User: The target is 5-formyltetrahydrofolate cyclo-ligase from Bacillaceae: MEGYNIIWRCAFVKKELRKKGLDILKSLVGEERNKISTEIEKSLYQTELWKKSNVIGITISQAHEIDTYPVIKNAWEDGKQVAIPKCYPKQNQLVFYQFTSFDDLETVYYGLKEPIMEKTKELHRDEIDLMIVPGLLFDNRGYRIGYGGGYYDRYLVHFPNHTIALATNRQLVEEVPNDVYDIPVQHLITESGVIY

The starting nanobody, numbered sequentially along its chain, is: QVQLQESGGGLVQTGGSLRLSCKASGRISDLFTLAWSRQAPGKQREFVASIFAKDGSTYYSGSVKGRFTVSRDNAKETVYLQMNDLKPEDSAVYYCAARPPRPSIPPGGLYDYWGRGTQVTVSS

Modelled complex:
């Protein structure tokens, strides 16, 4: 029964942490959000990981999230390929597709933007040099509270290259509850620069 | 701390086969992911294949898919890489690597534990 209680307590704590992370993101509006995003971009583009990467995996940000649109545009201007994910809930997996134009998107569940299958080709895990991993909260060990589907943890099990998370300092917490199969991100960049 | 030791490298002709072994000093079921990487002279290290300790699922780079097979023997604490239809481009030092469930070291590495490598040379 103690093991059962531990499992239930972890699930409740993660649910509360997701709400906290969402509230933090929703509180970032207007010029504050833009300023934070700009500082993150400056730090990202100066890293050797960004400079050496030719294929970037990244999400299309929603309105409350740290803005990824400028990062995607910068990647294209720099001659990099961009890959964006599509969720396949039946298979419990993400598949990443080449992304060359915002015209290649469609809106699906919960306002998510995903690739139009007829316009895009799949990019496999080993073809992506750097993955920009989304999250709601992060700790100093690289563990994160995600949106609840576990898609990135399953994807990252076999992902052989580097991972970076982009976040505001307010999304940092002392400790994220994690189990043995959660995958931490390697690096975190905030408006304060490269944190780790 | 887990030590990894590769063996089975050598010289083979194009089209030949070779089987690499990676013996762990601890239980491989306590590791998270075990992987094979390779590095040719003057090239960056590249991913070859991986196996997830929990469910045995595997993943292969596009350059080796269909030709290489990764497997494990938990009783021997060993991970294997069966390499078939070898090509000169497969010539490299092959490394075994492992990611534990909770890495404790600072950022910068994909895997916490690395073997010393074994040379594979494919002659034309």

Advisor: All structures and binding effects here are computed predictions, not measurements.

User: If the binder gets methionine in place of Phe32, proline in place of Phe52 and glycine in place of Pro101, is the complex more or less stable?

Advisor: Less stable, by prediction, so the starting design stays. Binder positions 32 and 52 both leave target Tyr181, and position 101 leaves target Val180. Uncovering this hydrophobic patch may be the cost.

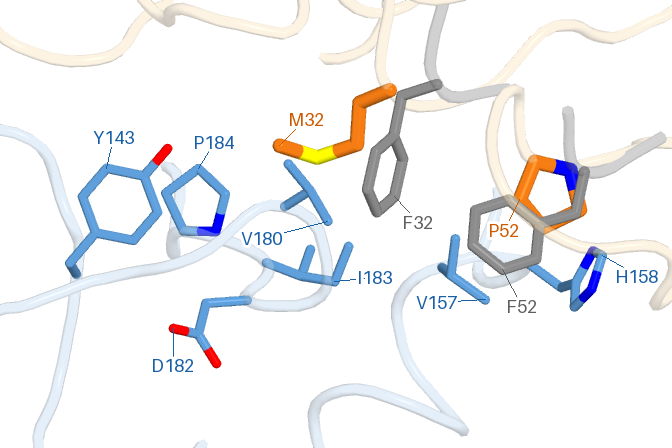
Methionine in place of Phe32 and proline in place of Phe52 near target Val157, His158 and Ile183, with old side chains gray, new ones orange and target residues blue. Throughout, dashed lines are the polar contacts of just the one model drawn; the description keeps to bonds found in a majority of the models.

User: Does binding get worse or better with leucine in place of Phe32, tyrosine in place of Thr58, isoleucine in place of Tyr59 and asparagine in place of Pro107?

Advisor: Far worse, the prediction says, with no reliable placement of the binder. Isoleucine cannot reproduce Tyr59's hydrogen bonds to target Arg125 and Asp126, though any of the four mutations could contribute.

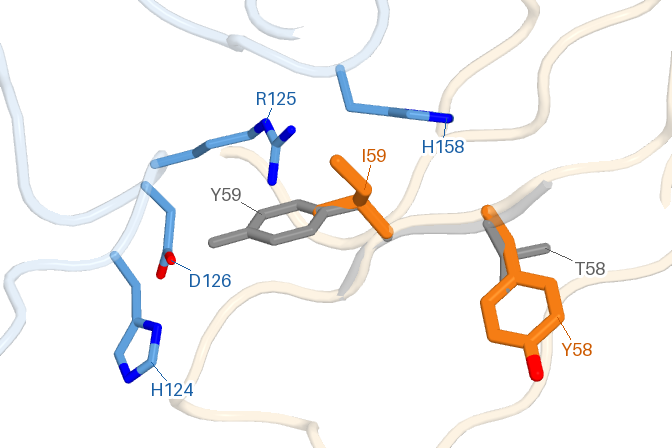
Isoleucine in place of Tyr59 and tyrosine in place of Thr58, overlaid on the earlier pose near target Arg125, Asp126 and His158.

User: How does tyrosine in place of Gly109 affect the bound state?

Advisor: Its predicted stability is essentially unaltered, and the mutation is not kept. Tyrosine, like glycine, only grazes target Gln186, although binder Gly108 gains a backbone hydrogen bond there.

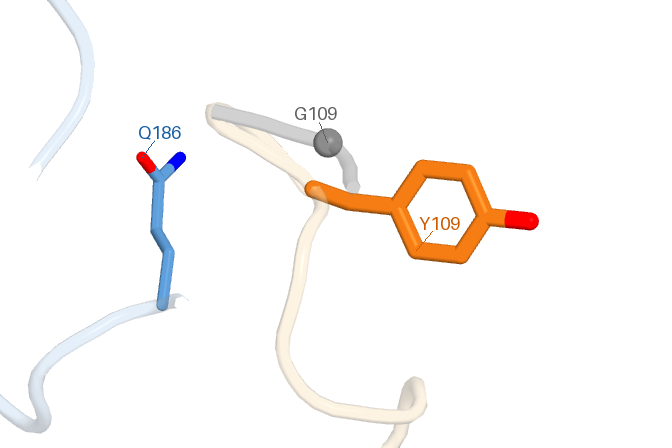
Tyrosine in place of Gly109 beside target Gln186.

User: Is a mutant with leucine in place of Ser50, isoleucine in place of Phe52, phenylalanine in place of Arg102 and serine in place of Gly108 a gain for binding?

Advisor: No, a large loss is predicted, and the pose is uncertain. Leucine cannot make Ser50's hydrogen bond to target His158, and the ring against target Val157 and Tyr181 is gone. Either may matter.

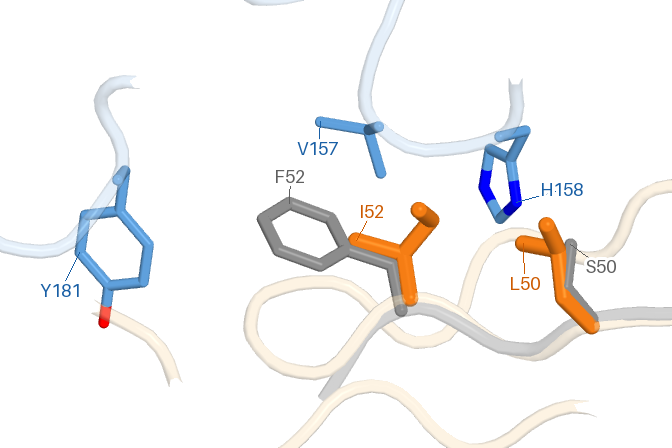
Isoleucine in place of Phe52 and leucine in place of Ser50, overlaid on the earlier pose near target Val157, His158 and Tyr181.

User: With leucine in place of Phe52, lysine in place of Tyr59, threonine in place of Ser104 and phenylalanine in place of Tyr111, is binding worse than in the best design so far?

Advisor: Yes, it is predicted to be far worse. No dependable pose emerges, but lysine would bring positive charge to where Tyr59 rests against target Arg125, which may repel it.

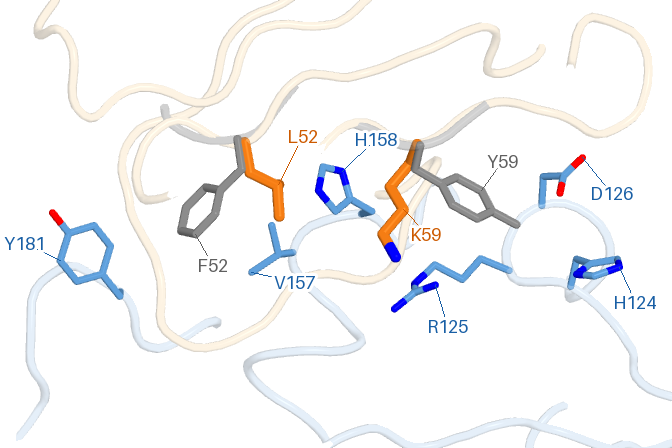
Lysine in place of Tyr59 and leucine in place of Phe52, overlaid on the earlier pose near target Arg125, Asp126 and Tyr181.

User: Would glutamate in place of Arg102 make the complex more or less stable?

Advisor: Less stable, as modelled. It removes a like-charge pairing with target Arg141, but glutamate hardly reaches that residue. Binder Phe32 and Pro101 also lose their packing against target Tyr181 and Val180, perhaps outweighing any relief.

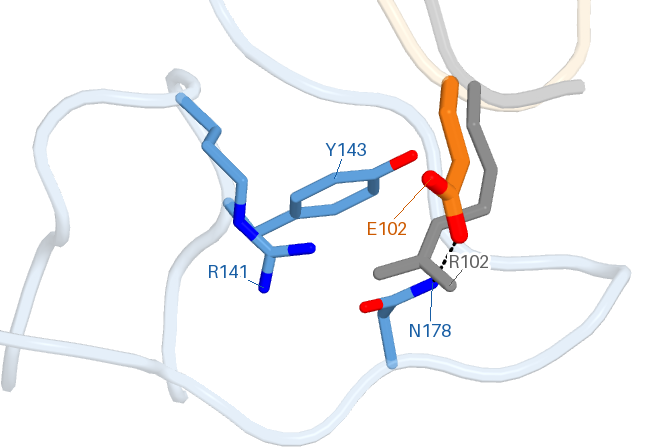
Glutamate in place of Arg102 near target Arg141, Tyr143 and Asn178.

User: Does binding get worse or better with glutamine in place of Phe32?

Advisor: Most likely neither, by prediction. Glutamine still lies against target Tyr181 and Ile183, and trades contact with Val157 for a hydrogen bond to the Val180 backbone. An aromatic ring seems dispensable here.

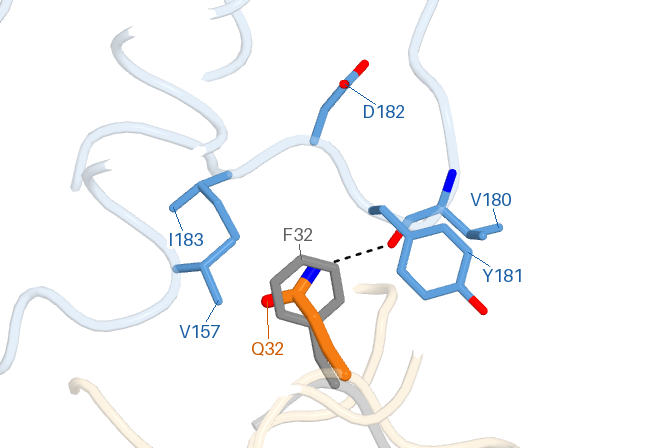
Glutamine in place of Phe32 near target Val180, Tyr181 and Ile183.

User: What happens to the bound state with tyrosine in place of both Phe32 and Phe52, and asparagine in place of Tyr59?

Advisor: It is predicted to be destabilised. Binder position 32 disengages, 52 leaves target Tyr181, and 59 loses its hydrogen bonds to target Arg125 and Asp126. New contacts from binder Leu31 and Lys54 apparently cannot compensate.

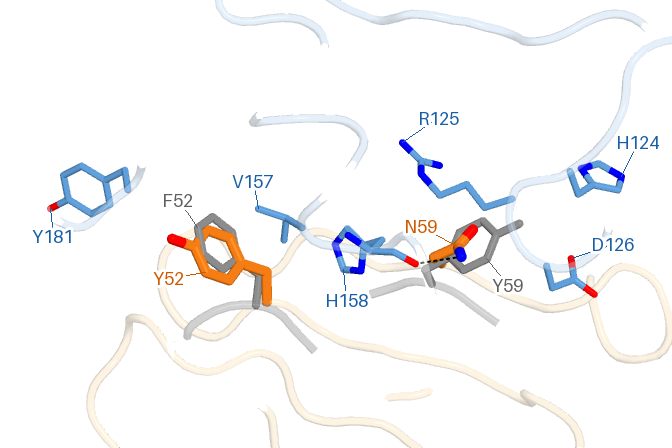
Asparagine in place of Tyr59 and tyrosine in place of Phe52 near target Asp126, His158 and Tyr181.

User: Should isoleucine in place of Gly109 be considered a gain-of-binding mutation?

Advisor: No, the computed effect is neutral. Isoleucine merely brushes target His162 and Gln186, so its bulk probably buries little surface.

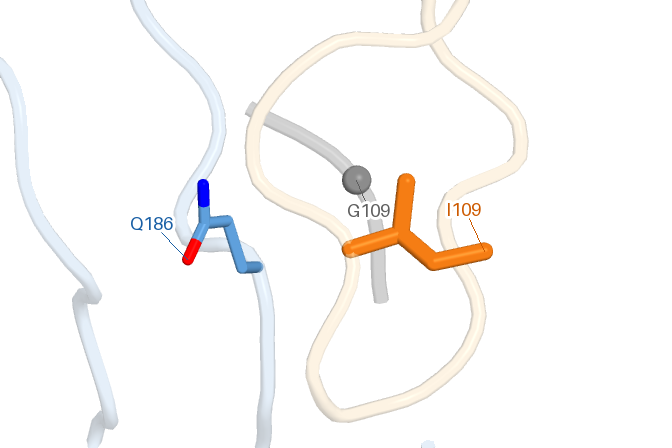
Isoleucine in place of Gly109 beside target Gln186.

User: Is the mutant with serine in place of Lys54 worse at binding than the best design so far?

Advisor: Yes, it is expected to be worse. Serine still meets target Tyr181, but binder Phe32 slips off target Val157. Lysine's long chain may cover the tyrosine better, though the contacts do not settle this.

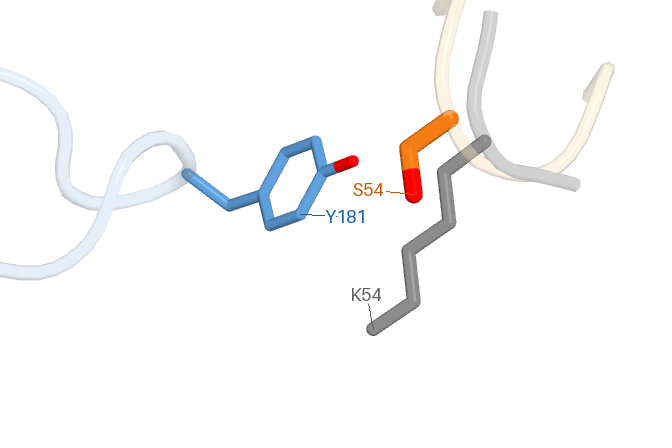
Serine in place of Lys54 beside target Tyr181.

User: With leucine in place of Arg102, alanine in place of Gly109 and phenylalanine in place of Tyr111, is the complex more or less stable?

Advisor: Less stable in the prediction, so the starting design still leads. The pose is too uncertain to explain why, but removing the positive charge near target Arg141 again brings no net benefit.

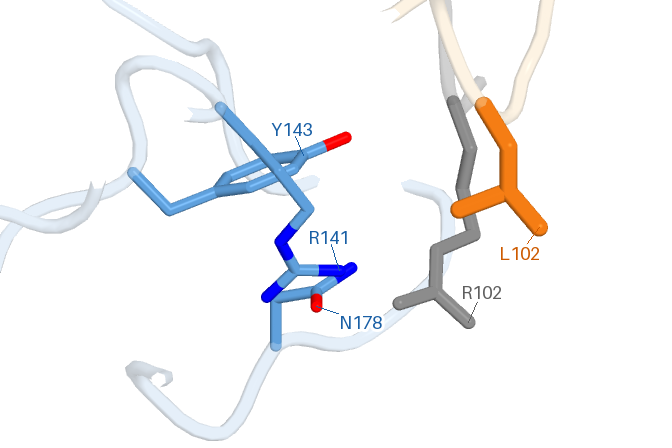
Leucine in place of Arg102 near target Arg141, Tyr143 and Asn178.

User: Does binding get worse or better with leucine in place of Phe32, leucine in place of Ile51, aspartate in place of Ser57 and tyrosine in place of Gly109?

Advisor: Better, by prediction, making this the best design so far. Binder Leu32 stays against target Tyr181 and Ile183, while Asp57 keeps the hydrogen bond to target His158, possibly as a stronger acceptor. Tyr109 alone is neutral, and no single mutation can take the credit.

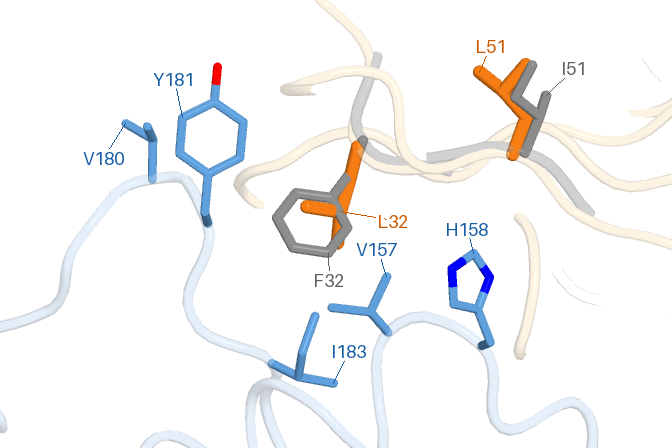
Leucine in place of both Phe32 and Ile51 near target His158, Tyr181 and Ile183.

User: How is the bound state affected by isoleucine in place of Phe52, asparagine in place of Thr58, tryptophan in place of Pro106 and isoleucine in place of Pro107?

Advisor: It is greatly destabilised in the model. Binder position 52 loses target Tyr181, and Leu32 loses target Ile183. Replacing two prolines may also loosen the binder's CDR3 loop, despite tryptophan reaching target Pro184 and Gln186.

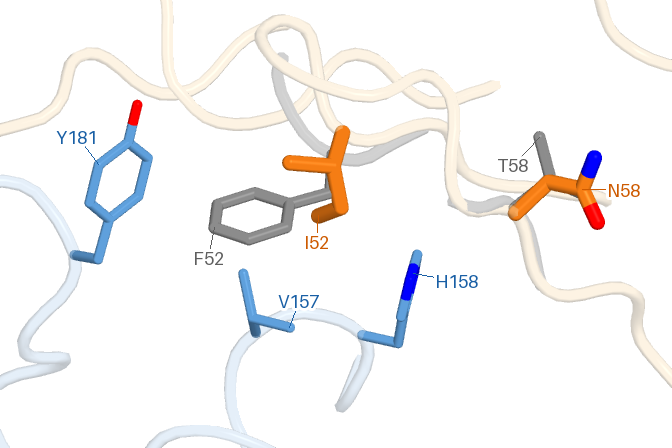
Isoleucine in place of Phe52 and asparagine in place of Thr58 near target Val157, His158 and Tyr181.

User: Do valine in place of Pro101, isoleucine in place of Pro106 and proline in place of Leu110 make a gain-of-binding mutant?

Advisor: Yes, a gain is predicted, and all three carry forward. Val101 and Pro110 preserve packing against target Val180 and Pro160, while position 106 lets go of target Tyr196. The benefit may be indirect: binder Thr33 regains a hydrogen bond to the target's Val157 backbone, Tyr109 settles against target Gln186, and Arg102 no longer sits near target Arg141.

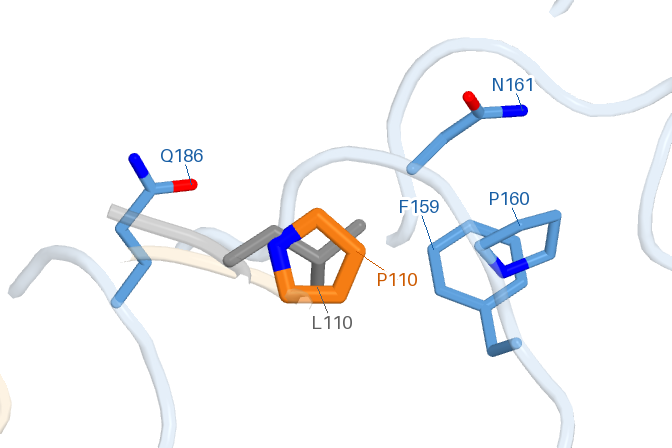
Proline in place of Leu110 near target Pro160 and Asn161.

User: With phenylalanine in place of Leu31, alanine in place of Thr33, threonine in place of Ser50 and valine in place of Ile106, is binding worse than in the best design so far?

Advisor: Yes, far worse, as computed. Thr50 keeps the hydrogen bond to target His158, but Ala33 lacks the hydroxyl for target Val157, and binder Tyr59 loses its bond to target Asp126. Those polar losses plausibly contribute.

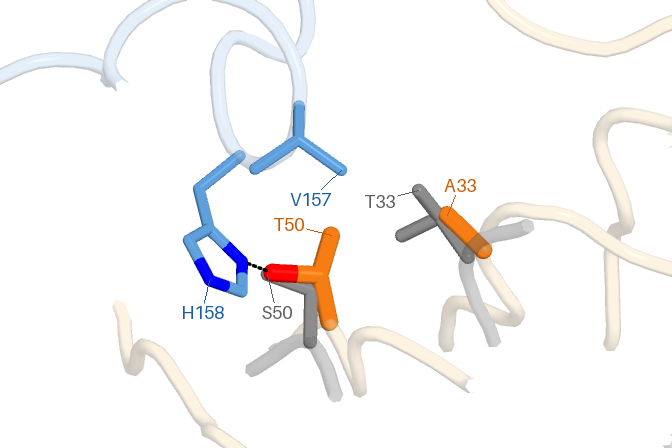
Threonine in place of Ser50 and alanine in place of Thr33 near target Val157 and His158.

User: Would alanine in place of Ile106 make the complex more or less stable?

Advisor: More stable, by prediction, so it is kept. Neither side chain holds a steady contact with the target, yet binder Arg102 and Pro103 gain backbone hydrogen bonds to target Val180 and Tyr143, respectively. The smaller residue may let the loop seat more closely.

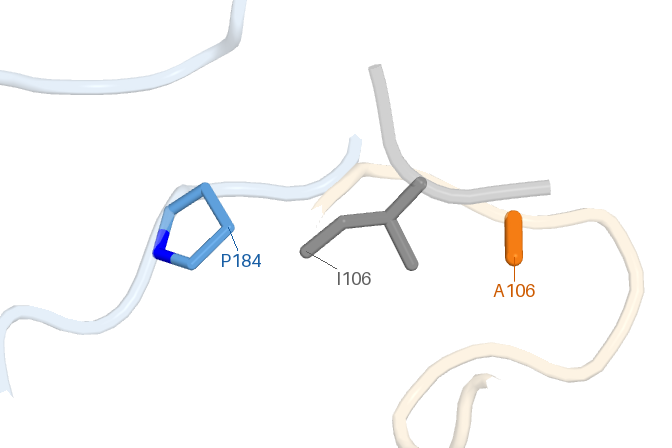
Alanine in place of Ile106 near target Pro184.

User: Does binding get worse or better with isoleucine in place of Leu51, lysine in place of Val101, glycine in place of Tyr109 and leucine in place of Pro110?

Advisor: Far worse, the model suggests. In the best design so far, Tyr109 lies against target Thr163, Val185 and Gln186, and hydrogen-bonds to Thr163 and the Pro184 backbone. Glycine gives this up, and binder Arg102 also releases target Val180. The tyrosine probably matters more in this remodelled loop, though the mutant does not isolate it.

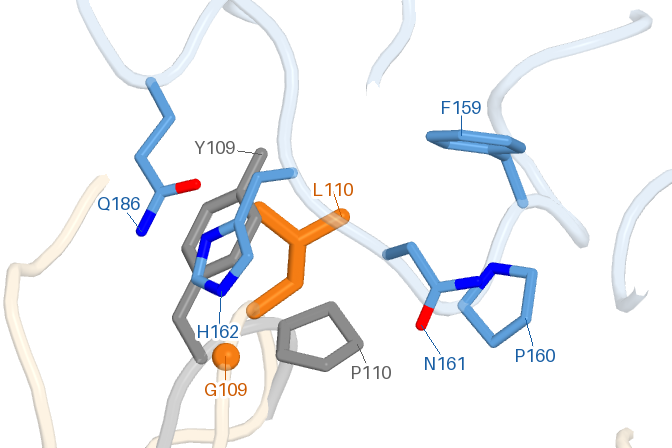
Glycine in place of Tyr109 and leucine in place of Pro110 near target Pro160, His162 and Gln186, with the old binder overlaid on the new pose.

User: Which design is best overall?

Advisor: The one that adds Ala106, predicted to bind far better than the start. It also carries Leu32, Leu51, Asp57, Val101, Tyr109 and Pro110: QVQLQESGGGLVQTGGSLRLSCKASGRISDLLTLAWSRQAPGKQREFVASLFAKDGDTYYSGSVKGRFTVSRDNAKETVYLQMNDLKPEDSAVYYCAARPVRPSIAPGYPYDYWGRGTQVTVSS

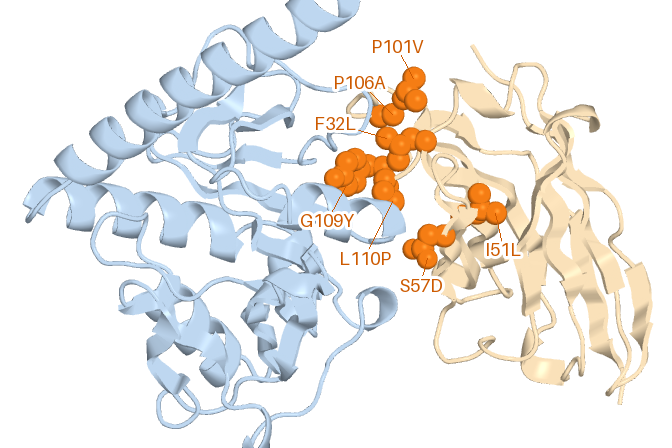
The final complex, with the target pale blue, the binder pale orange and side chains that differ from the start as orange spheres.

User: What does this target want from a binder?

Advisor: The predictions favor nonpolar cover for target Val157, Val180, Tyr181 and Ile183, supplied by binder Leu32, Phe52, Val101 and the long chain of Lys54. They also favor hydrogen-bonding side chains: Thr33 for the target's Val157 backbone, Ser50 and Asp57 for its His158, and Tyr59 for its Arg125 and Asp126.

In the binder's CDR3, they favor Arg102 and Pro103 making backbone hydrogen bonds, a small alanine at 106, and tyrosine at 109 once it can reach target Thr163. They argue against shortening Lys54 or reversing Arg102's charge. Every mutant replacing binder Thr33, Phe52 or Tyr59 also fares worse, though always alongside other mutations.